Swap by swap through a minibinder design

The target was the DUF4926 domain-containing protein from Undibacterium rugosum.

Target sequence: MIYRMQFASDVIRDGMGLELIDESNTVVAEVFRNDSTHELVFSAFTENIPFIEIEKLVSVARHDLQTFEDGTVLPMKKE

Starting binder: MEFRVYERDGVLYAENDLDRFVVKRVDDAIRVIAEPKPGNPYLENWPYPGVKFVYDFPAVSFEEAFEKALREYERILAAQ

Computed backbone of the complex, before any changes:
Amino acid sequence: MIYRMQFASDVIRDGMGLELIDESNTVVAEVFRNDSTHELVFSAFTENIPFIEIEKLVSVARHDLQTFEDGTVLPMKKE
Amino acid sequence: MEFRVYERDGVLYAENDLDRFVVKRVDDAIRVIAEPKPGNPYLENWPYPGVKFVYDFPAVSFEEAFEKALREYERILAAQ
Repeated sequence: MIYRMQFASDVIRDGMGLELIDESNTVVAEVFRNDSTHELVFSAFTENIPFIEIEKLVSVARHDLQTFEDGTVLPMKKE
Repeated sequence: MEFRVYERDGVLYAENDLDRFVVKRVDDAIRVIAEPKPGNPYLENWPYPGVKFVYDFPAVSFEEAFEKALREYERILAAQ
């Protein structure tokens, strides 16, 4: 199965998501940067997702969504 | 960063050699879809041929939506 990723903002949840999408155009997992709670949250929406795809998703999310785990301020500030 | 801006069929486009933006109305929101073009340094280590950034903004103008989306897009690309 071939996967891809997409970034999508969400004004209701107040944040930015990185979505893992399968060949059927279904979002199967997401890492969401919640800019209100300062959390980076992983969610799986289907079962049996290949582990390598989760590794890719988490790796991209760690580098491009940035988190507070190390004290880094989120880049979502409106200036 | 400078963009060539044009409009076709109610859709606003902004692009240069590195980035392409599409701004359109979707229901009660304005959607901005940003894509780095081939040759954008962001794609050098990206694990797929491309990537889309989808931003939805309620109750704003096309210009405001583009400016907000561009700001967030640049923050992600600069995080490298």

Every structure and outcome here was computed by a prediction model, and nothing was measured in the lab.

The first variant made the swap W46F in a binder loop, where Trp46 lay against the target's Met5, Phe7 and Val60. Predicted binding was much stronger. Phe46 kept Met5 and Val60 but let go of Phe7, while the binder's Tyr48 reached target Lys56. The smaller ring probably fitted this hydrophobic patch more comfortably. This variant became the parent, the design on which further swaps were made.

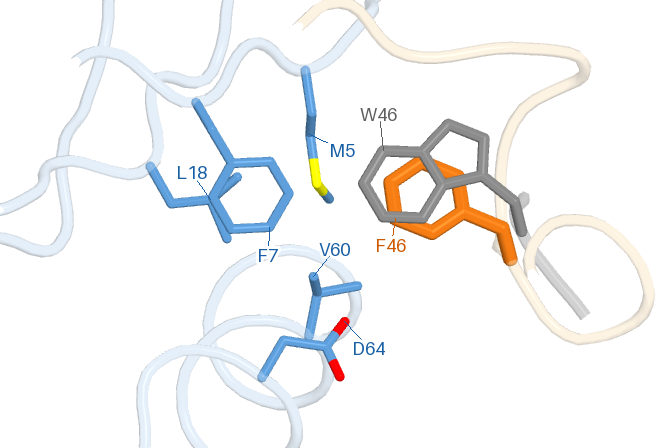
W46F beside target Met5, Phe7 and Val60, with the old side chain gray, the new one orange and target residues blue. These views use one predicted model apiece and draw its polar contacts as dashes; a bond that most other predictions lack is treated as absent in the text.

P47I and F53I came next. The loop residue Pro47 touched target Lys56 and Val60, and the strand residue Phe53 rested on target Phe7. The variant fell far behind in the prediction, with no reliable placement on the target. Losing either proline's rigidity or the aromatic contact could have been responsible.

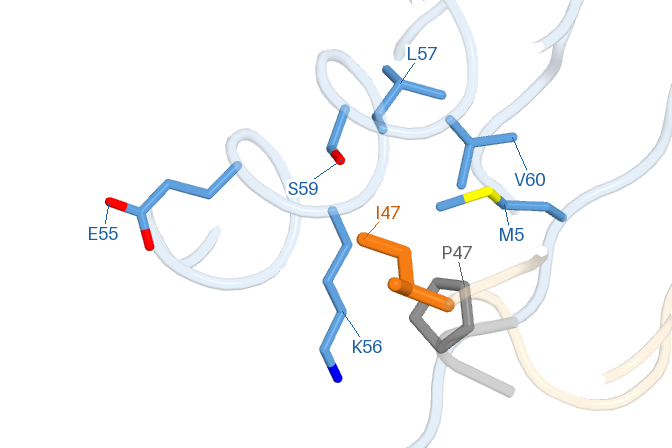
P47I, overlaid on the parent's pose, near target Lys56 and Val60.

Y48I was paired with V54L. Tyr48 contacted target Tyr3, Arg4, Met5 and Lys56 and hydrogen-bonded to Glu53; Val54 touched target Gln6 and made backbone hydrogen bonds with Phe7 and Ser9. Computed binding went down sharply. Leu54 kept those bonds and added Ala8, but Ile48 lost Tyr3 and Glu53. That loss seemed the likelier cause, though the swaps were not separated.

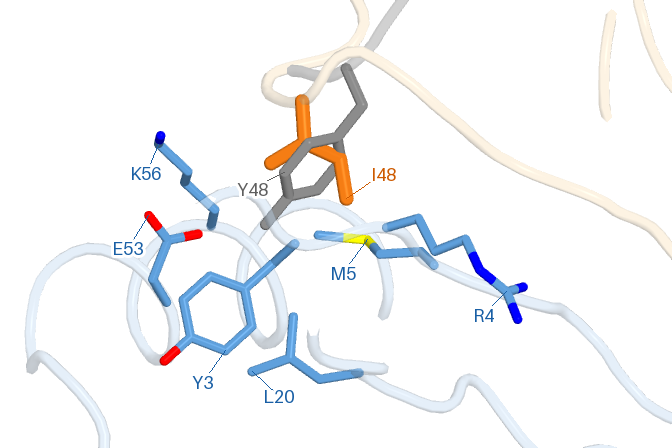
Y48I among target Tyr3, Arg4, Met5 and Glu53.

Y48K changed the same tyrosine alone, putting a flexible, positive side chain near target Glu53. It was a far poorer predicted binder, and the model could not settle on a complex. A potential salt bridge apparently could not replace the ring and its hydroxyl.

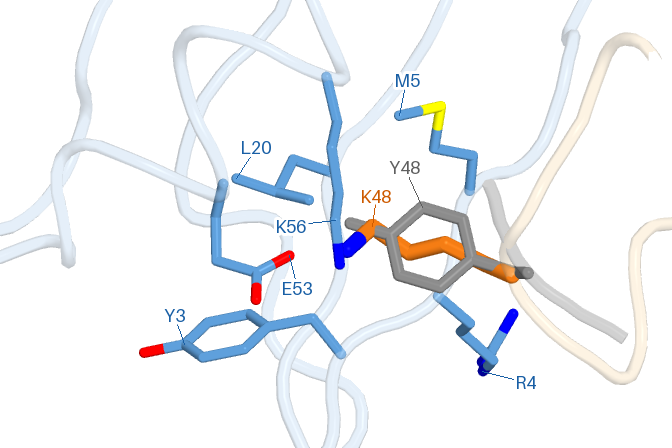
Y48K, overlaid on the parent's pose, near target Tyr3, Arg4 and Glu53.

V54I, Y55F and D56N altered the binder strand that paired with the target's. Val54 touched target Gln6, Tyr55 lay on Met16, and Asp56 only grazed Ser9 and Val11. The variant outperformed the parent in silico and replaced it. Ile54 added Ala8 while keeping the backbone pairing, Phe55 stayed on Met16, and Asn56 made a backbone hydrogen bond to Ser9. A snugger strand may explain the gain, but no single swap could be credited.

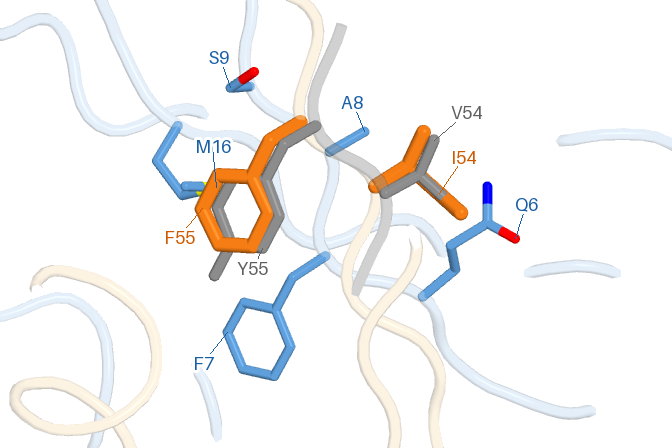
V54I and Y55F along target Gln6 to Ser9 and Met16.

The next variant combined F53Y, I54P and A79L. Phe53 sat on target Phe7, Ile54 bonded to the backbone of Phe7 and Ser9, and Ala79, in the binder's helix, touched target Gln66. Predicted binding was far weaker, and no dependable complex emerged. Proline lacks the amide hydrogen used in strand pairing, making I54P a natural suspect.

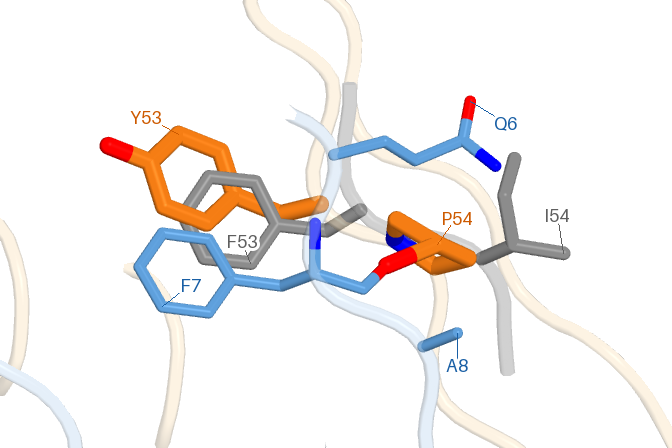
I54P and F53Y beside target Gln6, Phe7 and Ala8.

K52V, F53R and K68R were tried together. Lys52 made a backbone hydrogen bond with target Phe7, Phe53 touched that residue's ring, and Lys68 had no consistent partner. This variant underperformed badly in silico, leaving its position on the target uncertain. Placing a charged arginine against Phe7 may have been costly, though it was not tested alone.

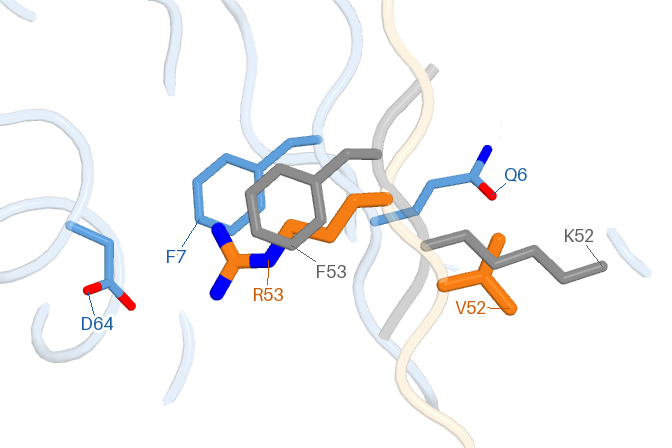
K52V and F53R near target Gln6, Phe7 and Asp64.

Y42Q, F46Y and A79H followed. The loop residue Tyr42 touched and hydrogen-bonded to target Asp64, Phe46 covered Met5 and Val60, and Ala79 met Gln66. Computed binding dropped steeply. Gln42 lost its hold on the target, Tyr46 traded Met5 for Phe7 and a hydrogen bond to Asp64, and His79 bonded to Gln66. The new polar contacts seemingly did not repay the lost aromatic packing.

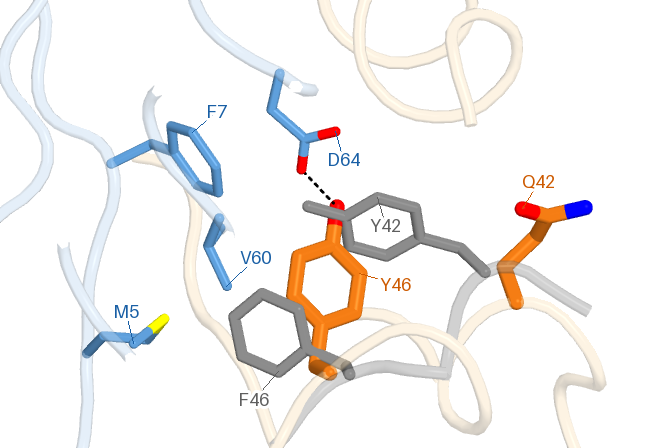
F46Y and Y42Q around target Met5, Phe7, Val60 and Asp64.

Another variant carried Y48H, I54V and R75M. Tyr48 held target Tyr3, Arg4, Met5 and Glu53, Ile54 touched Gln6 and Ala8, and the helix residue Arg75 leaned on target Pro75. Predicted binding was about unchanged, so the parent stayed. Val54 gave up Ala8 and Met75 kept Pro75. His48 retained the packing and hydrogen-bonded to the backbone of Tyr3 instead of to Glu53, suggesting that another polar ring could serve here.

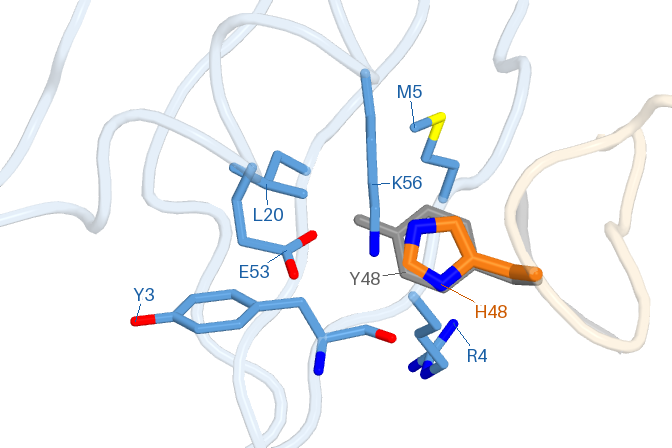
Y48H near target Tyr3, Arg4, Met5 and Glu53.

Y48F was then combined with N56H and I76Y. Tyr48 bonded to target Glu53, Asn56 bonded to Ser9, and the helix residue Ile76 touched target Phe7, Met16 and Asp64. The variant came out behind in the prediction. Phe48 spread onto target Leu20, Lys56, Leu57 and Val60 but lost Glu53, and His56 kept Ser9. Tyr76 bonded to target Arg33, whose salt bridge with the binder's Glu72 disappeared. Either lost polar link may have outweighed the added packing.

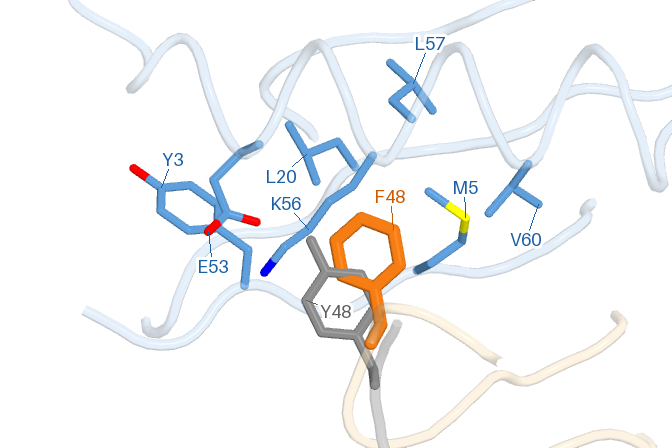
Y48F among target Tyr3, Met5, Leu20, Glu53 and Leu57.

M1P and Q80R changed the binder's two ends. Met1 made no lasting target contact, and Gln80 only brushed target Asp64. This was a better predicted binder and became the parent. Arg80 lay against target His63 and Asp64 and formed a salt bridge with the latter, which the binder's Ala79 now touched too. Since Pro1 stayed off the interface, the charge pair was the likelier explanation, although it was not isolated.

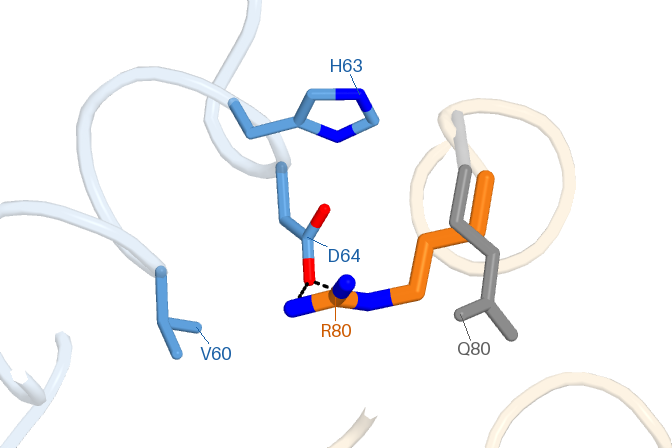
Q80R beside target Val60, His63 and Asp64.

V51L enlarged a loop residue that rested on target Phe7. Computed binding went down. Leu51 kept Phe7 and added Met5, so the contacts did not explain the decline; valine's compact, branched shape may simply have suited the loop better.

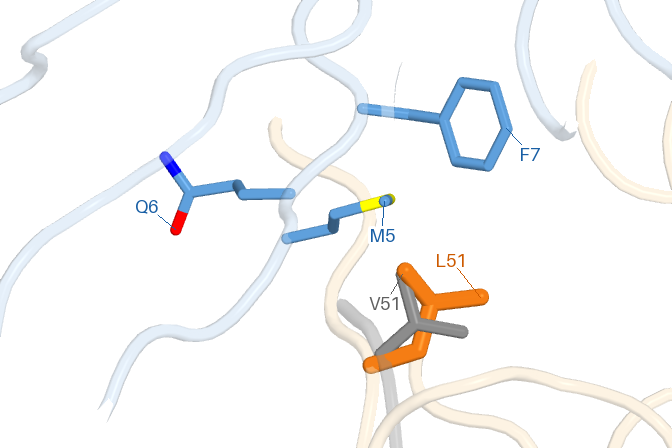
V51L next to target Met5, Gln6 and Phe7.

Y48M and F53Y changed the tyrosine spanning target Tyr3 to Met5 and Glu53, and the phenylalanine on target Phe7. Predicted binding was much weaker, with no trustworthy arrangement of the two chains. Methionine offered neither a ring nor a hydroxyl, and tyrosine brought a polar group to a hydrophobic contact, so either could have contributed.

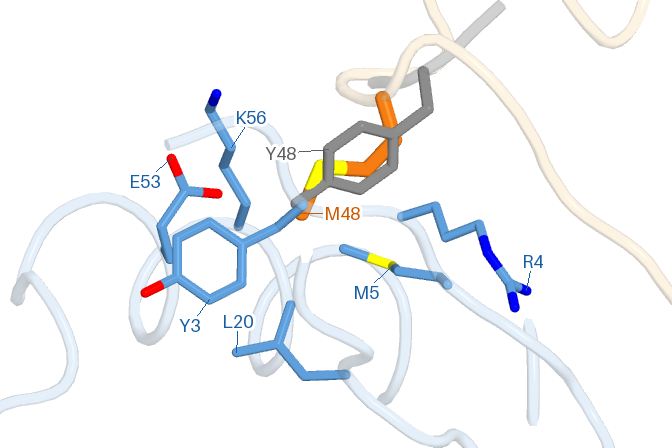
Y48M near target Tyr3, Arg4, Met5 and Glu53.

N56Q, E72Q and R75K made up the next variant. Asn56 bonded to target Ser9, Glu72 touched Met16 and formed a salt bridge with Arg33, and Arg75 had a backbone hydrogen bond with Gln66. The prediction was roughly level with the parent, which was kept. Gln56 and Gln72 only skimmed the target, while Lys75 formed a salt bridge with target Glu69. Either the new bridge compensated or the lost contacts mattered little.

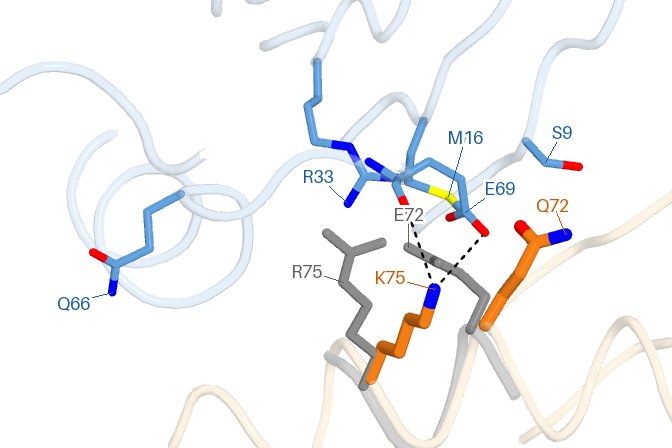
R75K and E72Q near target Met16, Arg33, Gln66 and Glu69.

E67R reversed the charge of a helix residue with no regular target contact. Computed binding hardly moved, and the swap was not adopted. Arg67 also stayed clear of the target, which probably explained the indifference.

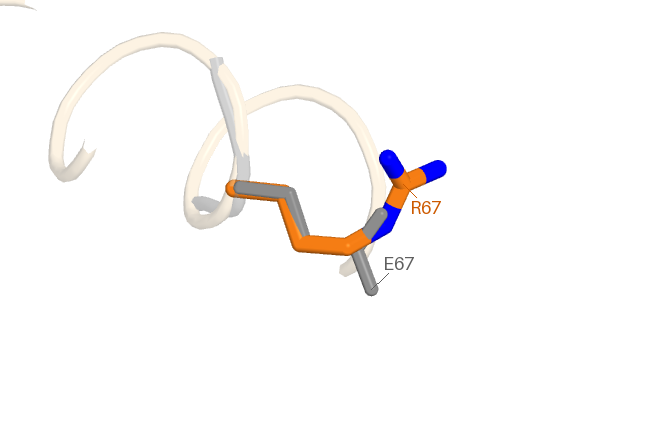
E67R, with no target residue close enough to be drawn.

I76L and A78G both fell in the helix. Ile76 touched target Phe7, Met16 and Asp64, while Ala78 lightly met Met76 and Lys77. The variant came out far behind in the prediction. Leu76 kept only Asp64, Gly78 had no stable contact, and the binder's Glu72 and Ala79 slipped off Met16 and Asp64, respectively. Leucine's different branching or glycine's tendency to loosen helices could have unseated this segment.

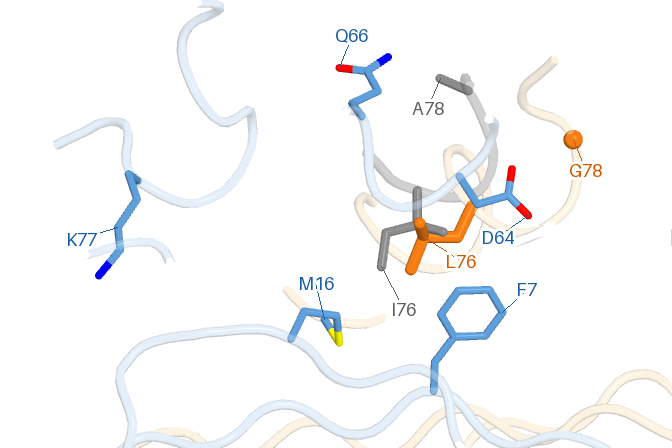
I76L and A78G near target Phe7, Met16, Asp64 and Lys77.

Y48F was also tried alone, removing just the hydroxyl through which Tyr48 bonded to target Glu53. It underperformed the parent by a wide margin in silico. Phe48 kept Tyr3, Arg4 and Met5 and gained Leu20 and Lys56, but the hydrogen bond was gone, and the binder's Ile76 lost target Met16. The hydroxyl therefore seemed to matter more than extra hydrophobic contact.

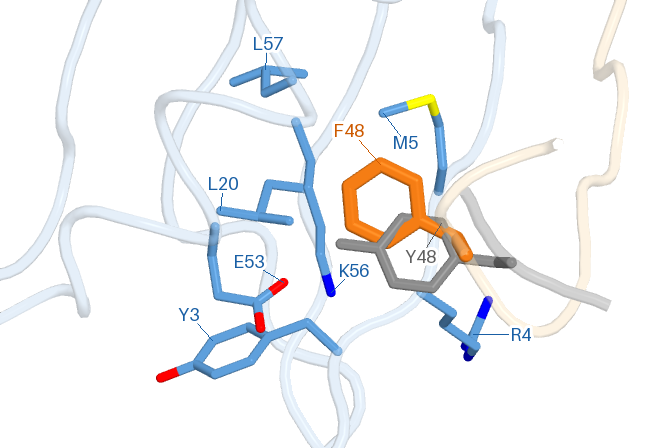
Y48F among target Tyr3, Arg4, Met5, Leu20 and Glu53.

The best design overall carried M1P, W46F, V54I, Y55F, D56N and Q80R. Its interface was confidently modelled, and its predicted binding was far stronger than the starting binder's.

Final binder: PEFRVYERDGVLYAENDLDRFVVKRVDDAIRVIAEPKPGNPYLENFPYPGVKFIFNFPAVSFEEAFEKALREYERILAAR

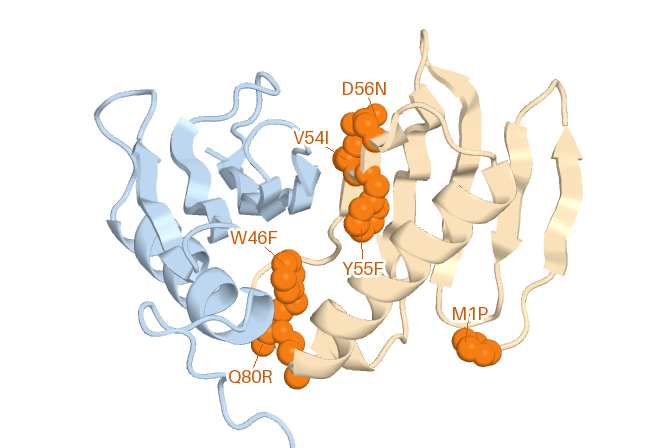
The final complex, with the target pale blue, the binder pale orange and side chains that differ from the start as orange spheres.

For this target, the predictions favored a binder strand running from position 52 to 56, hydrogen-bonded through its backbone to target Phe7 and Ser9. Around it they favored closely fitted hydrophobic side chains: phenylalanine rather than tryptophan at 46 for target Met5 and Val60, and valine rather than leucine at 51 for Phe7. The best design also had Pro47 on target Val60, Phe53 on Phe7, Ile54 on Gln6 and Ala8, Phe55 on Met16, and Ile76 across Phe7 and Met16, though these were only changed alongside other swaps.

At binder position 48, the predictions favored a ring able to hydrogen-bond, either tyrosine reaching target Glu53 or possibly histidine. Target Asp64 appeared well served by the binder's Tyr42 and a positive Arg80. They argued against phenylalanine or lysine at 48 and, less directly, against aliphatic residues there, replacing Phe53, proline in the pairing strand and glycine in the helix. Added contacts alone were no guarantee of stronger predicted binding.